Engineer: The target is acyl carrier protein from Paenibacillus: MEITVESRMREIFKSYSVVMSEEELDTPLDELWGVDSITHVQILTTIAQEYNFKITDEDFLFSDLTTFNNIVVFVKQKSA

The starting antibody Fv, numbered sequentially along each chain, is: VH: EVKLHQSGAELVNPGASVKISCKAPGYTFEYLVIEWVKQRPGHGLEWIGEINVRSGITNYNEKFKDKATFTADTSSNTAYMQLSSLTSDDSAVYYCAKLFYDYWGQGTTVTVSS VL: DIELTQSPSSMYASLGERVTITCKASQDIYFILNWFQQKPGKSPKTLIYHAAFLEDGVPSRFSGSGSGQDYSLIISSLEFEDMGIYYCLQSFSLVDTFGGGTKLELK

The two are predicted to dock like this:
């Protein structure tokens, strides 16, 4: 289960031309090549559709959805 | 469940272009990433590239960058691959598939006469 | 591009035999490897996604394993309908690549 979430997430990010080294998994997305605020929202929306959940205004305010690893934790919590 | 329906077989002349379609369910189309794959007899499967419908971002295999062009039309829920300057090497079956490859189209045979 | 070296390129096996097909990547691909079966005249069918996960509707005699650069598809007890060509695919890098294929024939 855990490996599958990370693998699917990497493939979703790749479809937005974002491929990350292991050292970049904790790098804020706005510091990664090709990731602006529109792309960030599009990635999150695609993930929400894939895992069949909604991202609320509270999630944006109180979840740190700025790095790949933080998003993975969030997805696992929403899918649990 | 995503069913992908491709356009029919094409018989075309060398030097011409062909446009292959891949139609998906409308309510999911904007969230899809469509993969394009080539298969020639004796050559296995080759990845051509992909289009992310939501972003419009395309990723191409360098080998096909000057051969294939991807577009998507949300009004018809259809992705397209255009193949240009056709030669006998382009005679193949072409597949579309969804990201993760859990759903494949039925394939489109392109035959370049000569 | 990440190369996938698939072995063997073809093989014969008997009904009930355990079959192992391997796929070696030119670098680590972090489990982002799929296995497909293709029968003549048909689209490829996904068997295994992300190295080890069985796609819905695929018989439990199929399994996948591996990590890093080295991955395997295993058929625990070969059945008649398992004839066909098997492909691995990596989707870790920006460019997907397929293995060369393994043709599986019954003795």
């Amino acid at each position: 289960m855990e490996i599958t979430v990370e693998s699917r997430m990497r493939e979703i990010f790749k479809s937005y031309s974002v491929v990350m080294s292991e050292e970049e998994l904790d790098t804020p997305l706005d510091e990664l090549w090709g990731v602006d605020s529109i792309t960030h929202v599009q990635i999150l929306t695609t993930i929400a559709q894939e895992y069949n959940f909604k991202i609320t205004d509270e999630d944006f305010l109180f979840s740190d959805l700025t790095t790949f690893n933080n998003i993975v934790v969030f997805v696992k919590q929403k899918s649990a | 469940e995503v069913k992908l329906h491709q356009s029919g077989a094409e018989l075309v002349n060398p030097g011409a272009s062909v446009k292959i379609s891949c139609k998906a369910p409308g309510y999911t189309f904007e969230y899809l990433v469509i993969e394009w794959v080539k298969q020639r007899p004796g050559h296995g499967l080759e990845w051509i590239g992909e289009i992310n419908v939501r972003s419009g971002i395309t990723n191409y295999n360098e080998k096909f960058k000057d051969k294939a062009t991807f577009t998507a039309d949300t009004s018809s829920n259809t992705a397209y691959m255009q193949l240009s300057s056709l030669t006998s090497d382009d005679s193949a079956v072409y597949y579309c598939a969804k990201l993760f490859y859990d759903y494949w189209g039925q394939g489109t045979t392109v035959t370049v006469s000569s | 591009d990440i190369e996938l070296t698939q072995s063997p390129s073809s093989m014969y096996a008997s009904l009930g035999e355990r079959v192992t097909i391997t796929c070696k990547a030119s670098q680590d691909i972090y489990f982002i490897l799929n296995w497909f079966q293709q029968k003549p005249g048909k689209s490829p069918k996904t068997l295994i996604y992300h190295a080890a996960f069985l796609e819905d509707g695929v018989p439990s005699r199929f399994s996948g394993s591996g990590s890093g650069q080295d991955y395997s598809l295993i058929i625990s007890s070969l059945e008649f309908e398992d004839m066909g060509i098997y492909y691995c695919l990596q989707s870790f890098s920006l460019v997907d690549t397929f293995g060369g294929g393994t043709k599986l024939e019954l003795k």

Analyst: All structures and outcomes here are computed rather than measured, with binding changes reflecting how a structure prediction model rates each variant's interface.

Engineer: In CDR-L3, L:Phe92 packs against the target's Arg10. What does L:F92I do?

Analyst: The variant ranks far worse, with no reliable pose to inspect. A flat ring can lie along an arginine side chain, which the shorter, branched isoleucine may do poorly.

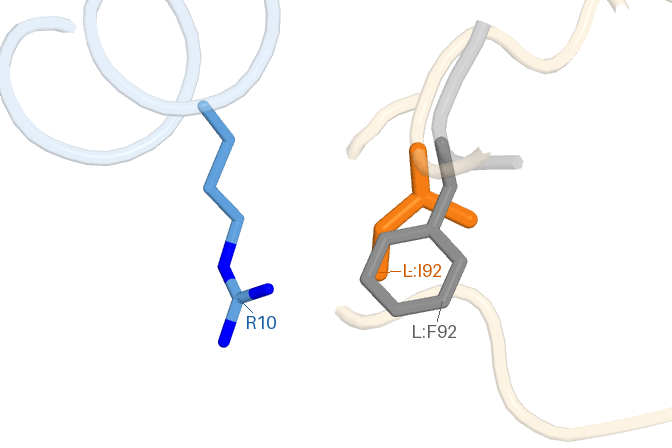
L:F92I overlaid on the starting pose near Arg10, with the old side chain gray, the new one orange and target residues blue. The close-ups each come from a single predicted structure, whose polar contacts are dashed; the text follows the consensus of the predictions, so the two can differ.

Engineer: H:Phe100 in CDR-H3 contacts the target's Arg8, Glu11, Ile12 and Glu50. How about H:F100I?

Analyst: That is predicted to be strongly deleterious, and the model cannot place the antibody with confidence. Isoleucine keeps the hydrophobicity but perhaps lacks the reach to cover this stretch of helix.

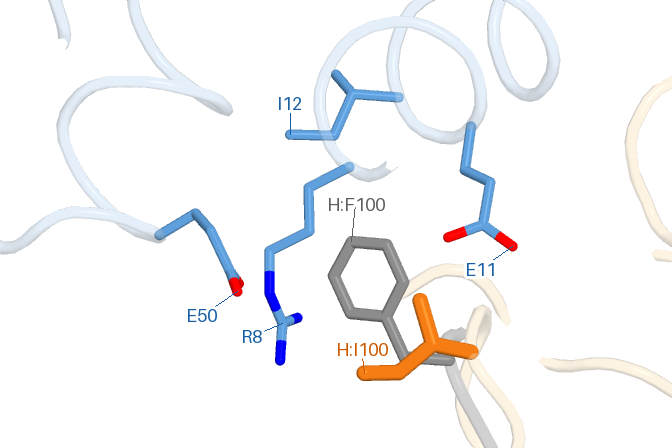
H:F100I overlaid on the starting pose beside target Arg8, Glu11, Ile12 and Glu50.

Engineer: Take H:Y31F, H:E50W and H:L99D together. On the target, H:Tyr31 meets Thr45 and Gln49, H:Glu50 grazes Lys14 and Ser15, and H:Leu99 rests on Glu11 and Ile12.

Analyst: This variant ranks far better and becomes the baseline. H:Phe31 sits on the target's Thr46 and Gln49, H:Trp50 packs against Lys14 and Ser15, and H:Asp99 only brushes Arg8. H:Arg54 gains hydrogen bonds to Thr46 and the Gln42 backbone, while H:Asn59 loses its bond to Ser17. Tryptophan's broad ring plausibly fills spare room, but the three changes share the credit.

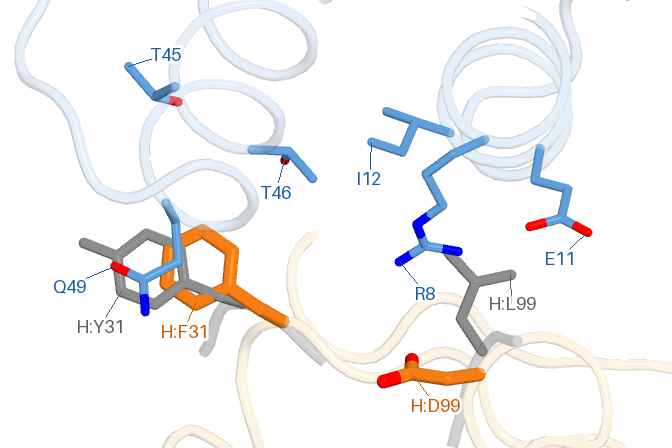
H:Y31F and H:L99D with target Arg8, Glu11, Ile12, Thr45, Thr46 and Gln49.

Engineer: L:Phe92 now touches the target's Val19 as well as Arg10. What does L:F92I do on this baseline?

Analyst: Again it ranks far worse. Isoleucine keeps Arg10 but misses Val19, and L:Tyr30 loses its hold on Arg10. The larger ring may both span this patch and support its neighbor.

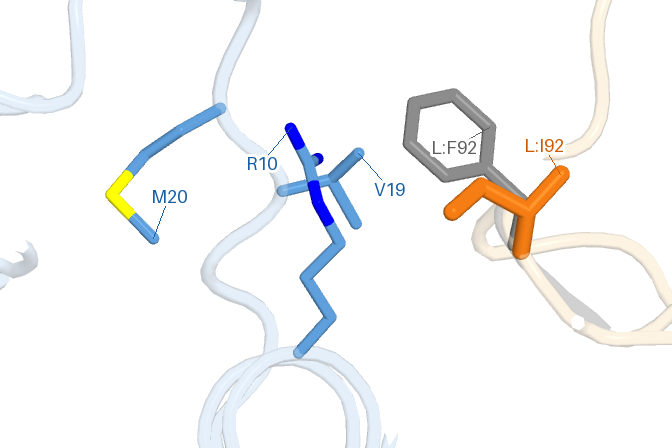
L:F92I with target Arg10, Val19 and Met20.

Engineer: H:Phe100 currently lies against the target's Glu11, Lys14 and Ser15. And H:F100R?

Analyst: The prediction is neutral, so phenylalanine stays. Arginine makes only glancing contact with the target's Arg8 and Glu11, but H:Asp99 gains a salt bridge to Arg8, which may offset the lost packing. A ring is therefore not essential on this baseline.

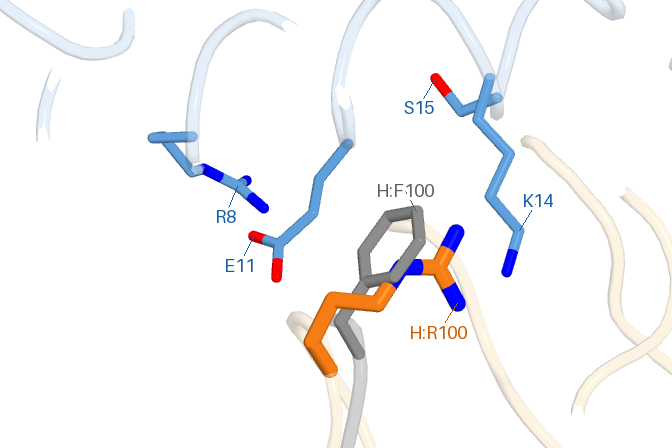
H:F100R with target Arg8, Glu11, Lys14 and Ser15.

Engineer: Consider L:F31G, L:I32F and L:D96I. L:Phe31 covers the target's Ile3, L:Ile32 meets Arg10, and L:Asp96 forms a salt bridge with Lys14.

Analyst: The combination is predicted to be strongly deleterious and yields no trustworthy pose. Glycine removes a hydrophobic side chain, phenylalanine may crowd the helix, and isoleucine cannot pair with lysine's charge. Any of these could be responsible.

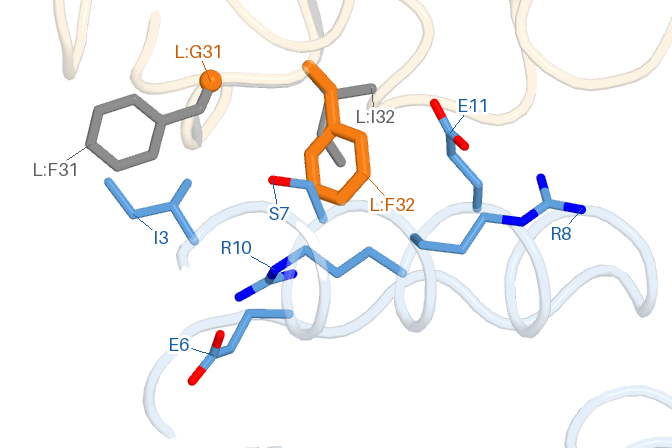
L:I32F and L:F31G overlaid on the baseline pose near target Ile3, Glu6, Ser7, Arg8, Arg10 and Glu11.

Engineer: What about H:F31N, L:Y30I and L:F92L? H:Phe31 packs on the target's Thr46 and Gln49, L:Tyr30 on Arg10, and L:Phe92 on Arg10 and Val19.

Analyst: Together they rank worse. H:Asn31 scarcely reaches the target's Gln49, L:Ile30 shifts to Glu22, and L:Leu92 only skims Arg10, Lys14 and Val19. H:Arg54 also trades its bonds to Gln42 and Thr45 for one to Gln49. Replacing these rings with smaller side chains probably loosens the packing on both chains.

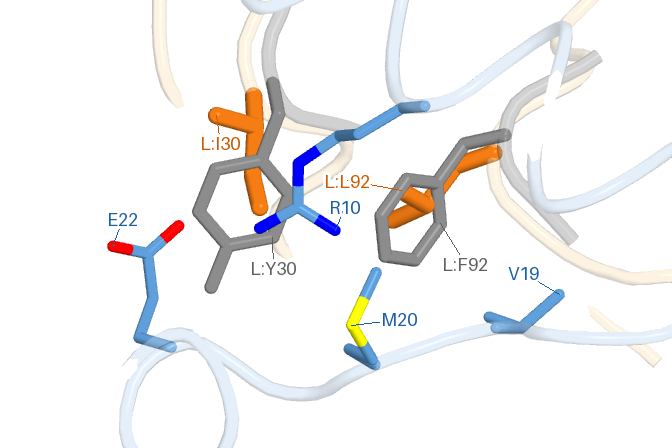
L:F92L and L:Y30I with target Arg10, Val19, Met20 and Glu22.

Engineer: Suppose H:F31Y alone restores the tyrosine, where phenylalanine contacts the target's Thr46 and Gln49?

Analyst: It ranks about the same, and the baseline holds. Tyrosine touches the same residues, so the hydroxyl seems unimportant. This suggests the earlier large gain comes from H:E50W, H:L99D or both.

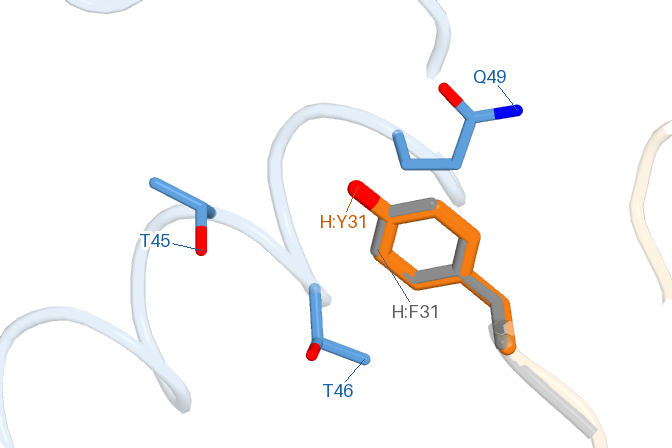
H:F31Y with target Thr45, Thr46 and Gln49.

Engineer: In CDR-H2, H:Ser55 sits against the target's Tyr16. How does H:S55F fare?

Analyst: It is predicted to be deleterious. The ring touches both Tyr16 and Gln42 on the target, but H:Phe31 loses Thr46, H:Asn52 loses its packing on Ser15, and H:Arg54 loses its bond to the Gln42 backbone. The added bulk likely displaces its neighbors.

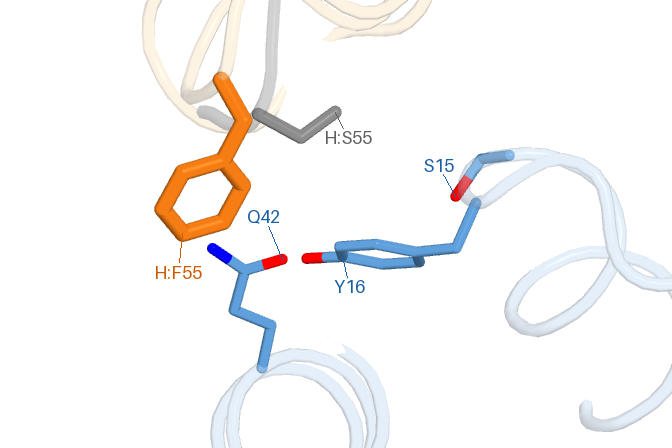
H:S55F with target Ser15, Tyr16 and Gln42.

Engineer: Now combine H:F31T, L:F31L and L:F53I. H:Phe31 lies on the target's Thr46 and Gln49, L:Phe31 on Ile3, and L:Phe53 on Thr4.

Analyst: The ranking hardly moves, and none is carried forward. H:Thr31 keeps the target's Gln49, while L:Leu31 and L:Ile53 just graze Ile3 and Thr4. H:Arg54 again swaps Gln42 and Thr45 for Gln49. These rings appear less critical than their contacts suggest.

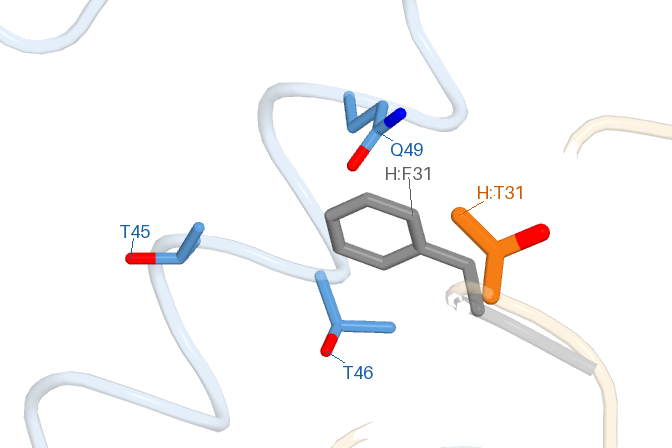
H:F31T with target Thr45, Thr46 and Gln49.

Engineer: L:Ile32 in CDR-L1 packs against the target's Arg10. What happens with L:I32L?

Analyst: This ranks better and is the new baseline. Leucine contacts the target's Ser7, Arg10 and Glu11, although L:Phe92 lets go of Arg10. Leucine branches farther from the backbone, which may fit this helix face more closely at the same size.

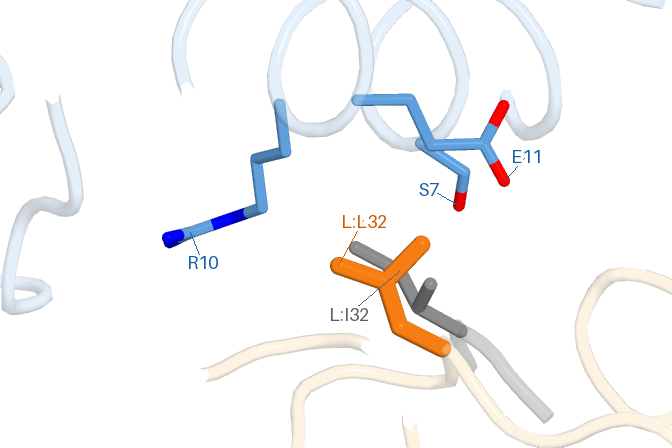
L:I32L with target Ser7, Arg10 and Glu11.

Engineer: Take H:F31Q, H:R54S and H:F100K. H:Phe31 meets the target's Thr46 and Gln49, and H:Phe100 meets Glu11, Lys14 and Ser15. H:Arg54 hydrogen-bonds to Thr45, Thr46 and the Gln42 backbone.

Analyst: The variant ranks far worse, and its placement is too uncertain to read contacts from. Earlier variants tolerate losing either ring, so the cause may be the short serine at H:54, the particular replacements or the accumulated losses.

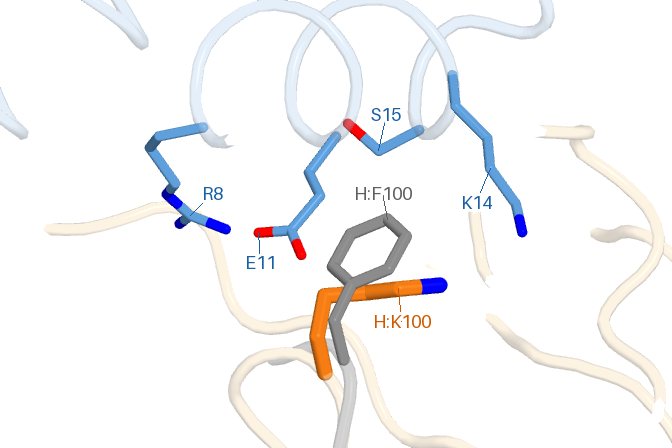
H:F100K overlaid on the baseline pose near target Arg8, Glu11, Lys14 and Ser15.

Engineer: And H:R54Y alone, at the arginine that bonds to the target's Gln42, Thr45 and Thr46?

Analyst: It is predicted to be beneficial and joins the baseline. The hydrogen bonds go, but tyrosine packs against the target's Gln42 and Thr45, and H:Phe31 gains Thr45. Exposed hydrogen bonds compete with water, so a ring lying on the helix may be worth more.

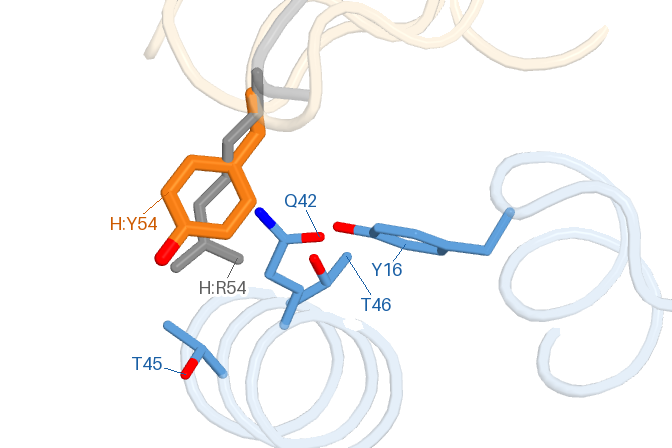
H:R54Y with target Tyr16, Gln42, Thr45 and Thr46.

Engineer: L:Phe53 in CDR-L2 now only brushes the target's Thr4. What about L:F53Q?

Analyst: The effect is predicted to be neutral, so the baseline stands. Glutamine touches Thr4 just as lightly, as expected for a position at the rim.

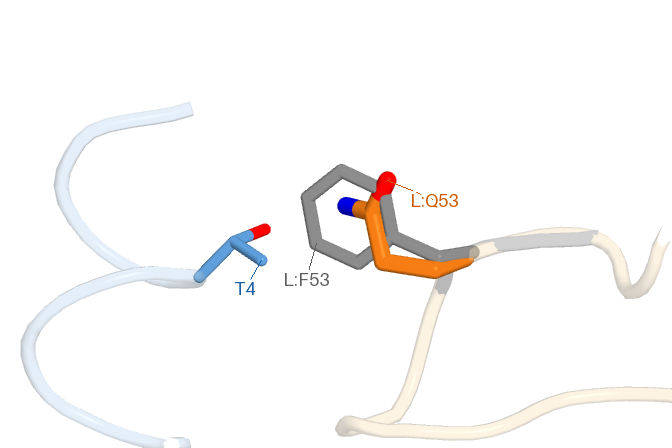
L:F53Q with target Thr4.

Engineer: Consider H:W50E, L:L32I and L:F92L. H:Trp50 covers the target's Lys14 and Ser15, L:Leu32 covers Ser7, Arg10 and Glu11, and L:Phe92 rests on Val19.

Analyst: That ranks worse. H:Glu50 forms a salt bridge with the target's Lys14, but the backbones of L:Ser91 and L:Ser93 lose their hydrogen bonds to it. L:Leu92 moves from Val19 to Arg10. L:Ile32 touches the same residues as leucine, so contacts alone don't explain the earlier preference. The disturbed Lys14 site may contribute, though no single change can be blamed.

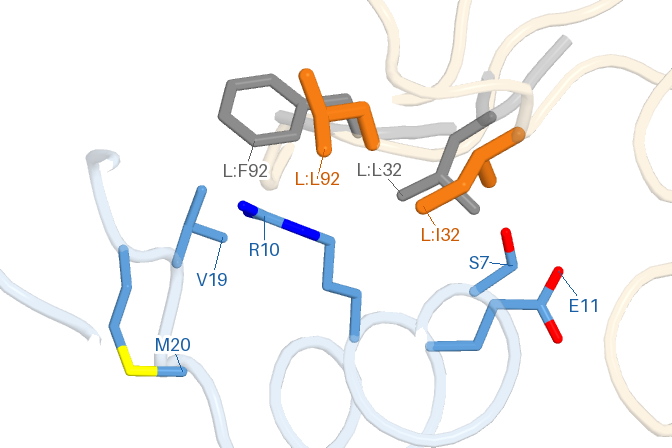
L:L32I and L:F92L with target Ser7, Arg10, Glu11, Val19 and Met20.

Engineer: Which design is best overall?

Analyst: The one carrying H:Y31F, H:E50W, H:R54Y, H:L99D and L:I32L, which ranks far better than the start and has a confidently predicted interface: VH: EVKLHQSGAELVNPGASVKISCKAPGYTFEFLVIEWVKQRPGHGLEWIGWINVYSGITNYNEKFKDKATFTADTSSNTAYMQLSSLTSDDSAVYYCAKDFYDYWGQGTTVTVSS VL: DIELTQSPSSMYASLGERVTITCKASQDIYFLLNWFQQKPGKSPKTLIYHAAFLEDGVPSRFSGSGSGQDYSLIISSLEFEDMGIYYCLQSFSLVDTFGGGTKLELK

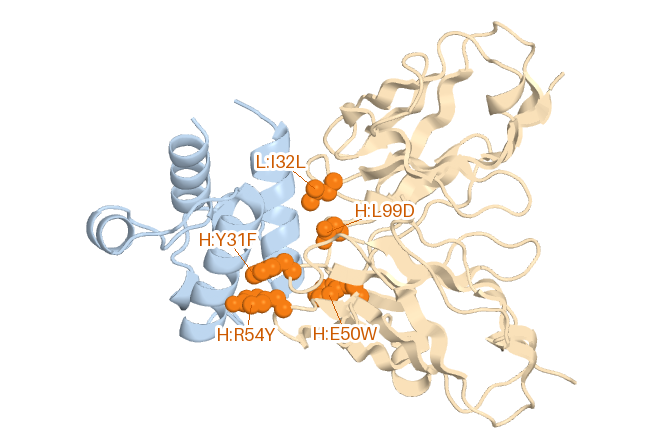
The whole final complex, with the target pale blue, the binder pale orange and side chains that differ from the start as orange spheres.

Engineer: What does this target want from a binder?

Analyst: The predictions favor close packing along the target's helix from Ser7 to Tyr16. Its Lys14 is enclosed by H:Trp50, H:Phe100, a salt bridge from L:Asp96, and the backbones of L:Ser91 and L:Ser93. H:Asn52 hydrogen-bonds to Ser15 and L:His50 to Glu11, though neither is varied here.

They also favor leucine at L:32, phenylalanine at L:92 beside the target's Val19, tyrosine at H:54 against Gln42 and Thr45, and a small residue at H:55. H:100 accepts phenylalanine or arginine, while H:31, L:31 and L:53 look more forgiving. They argue against isoleucine at L:92 or H:100, bulk at H:55, and stripping several contacts from the core at once.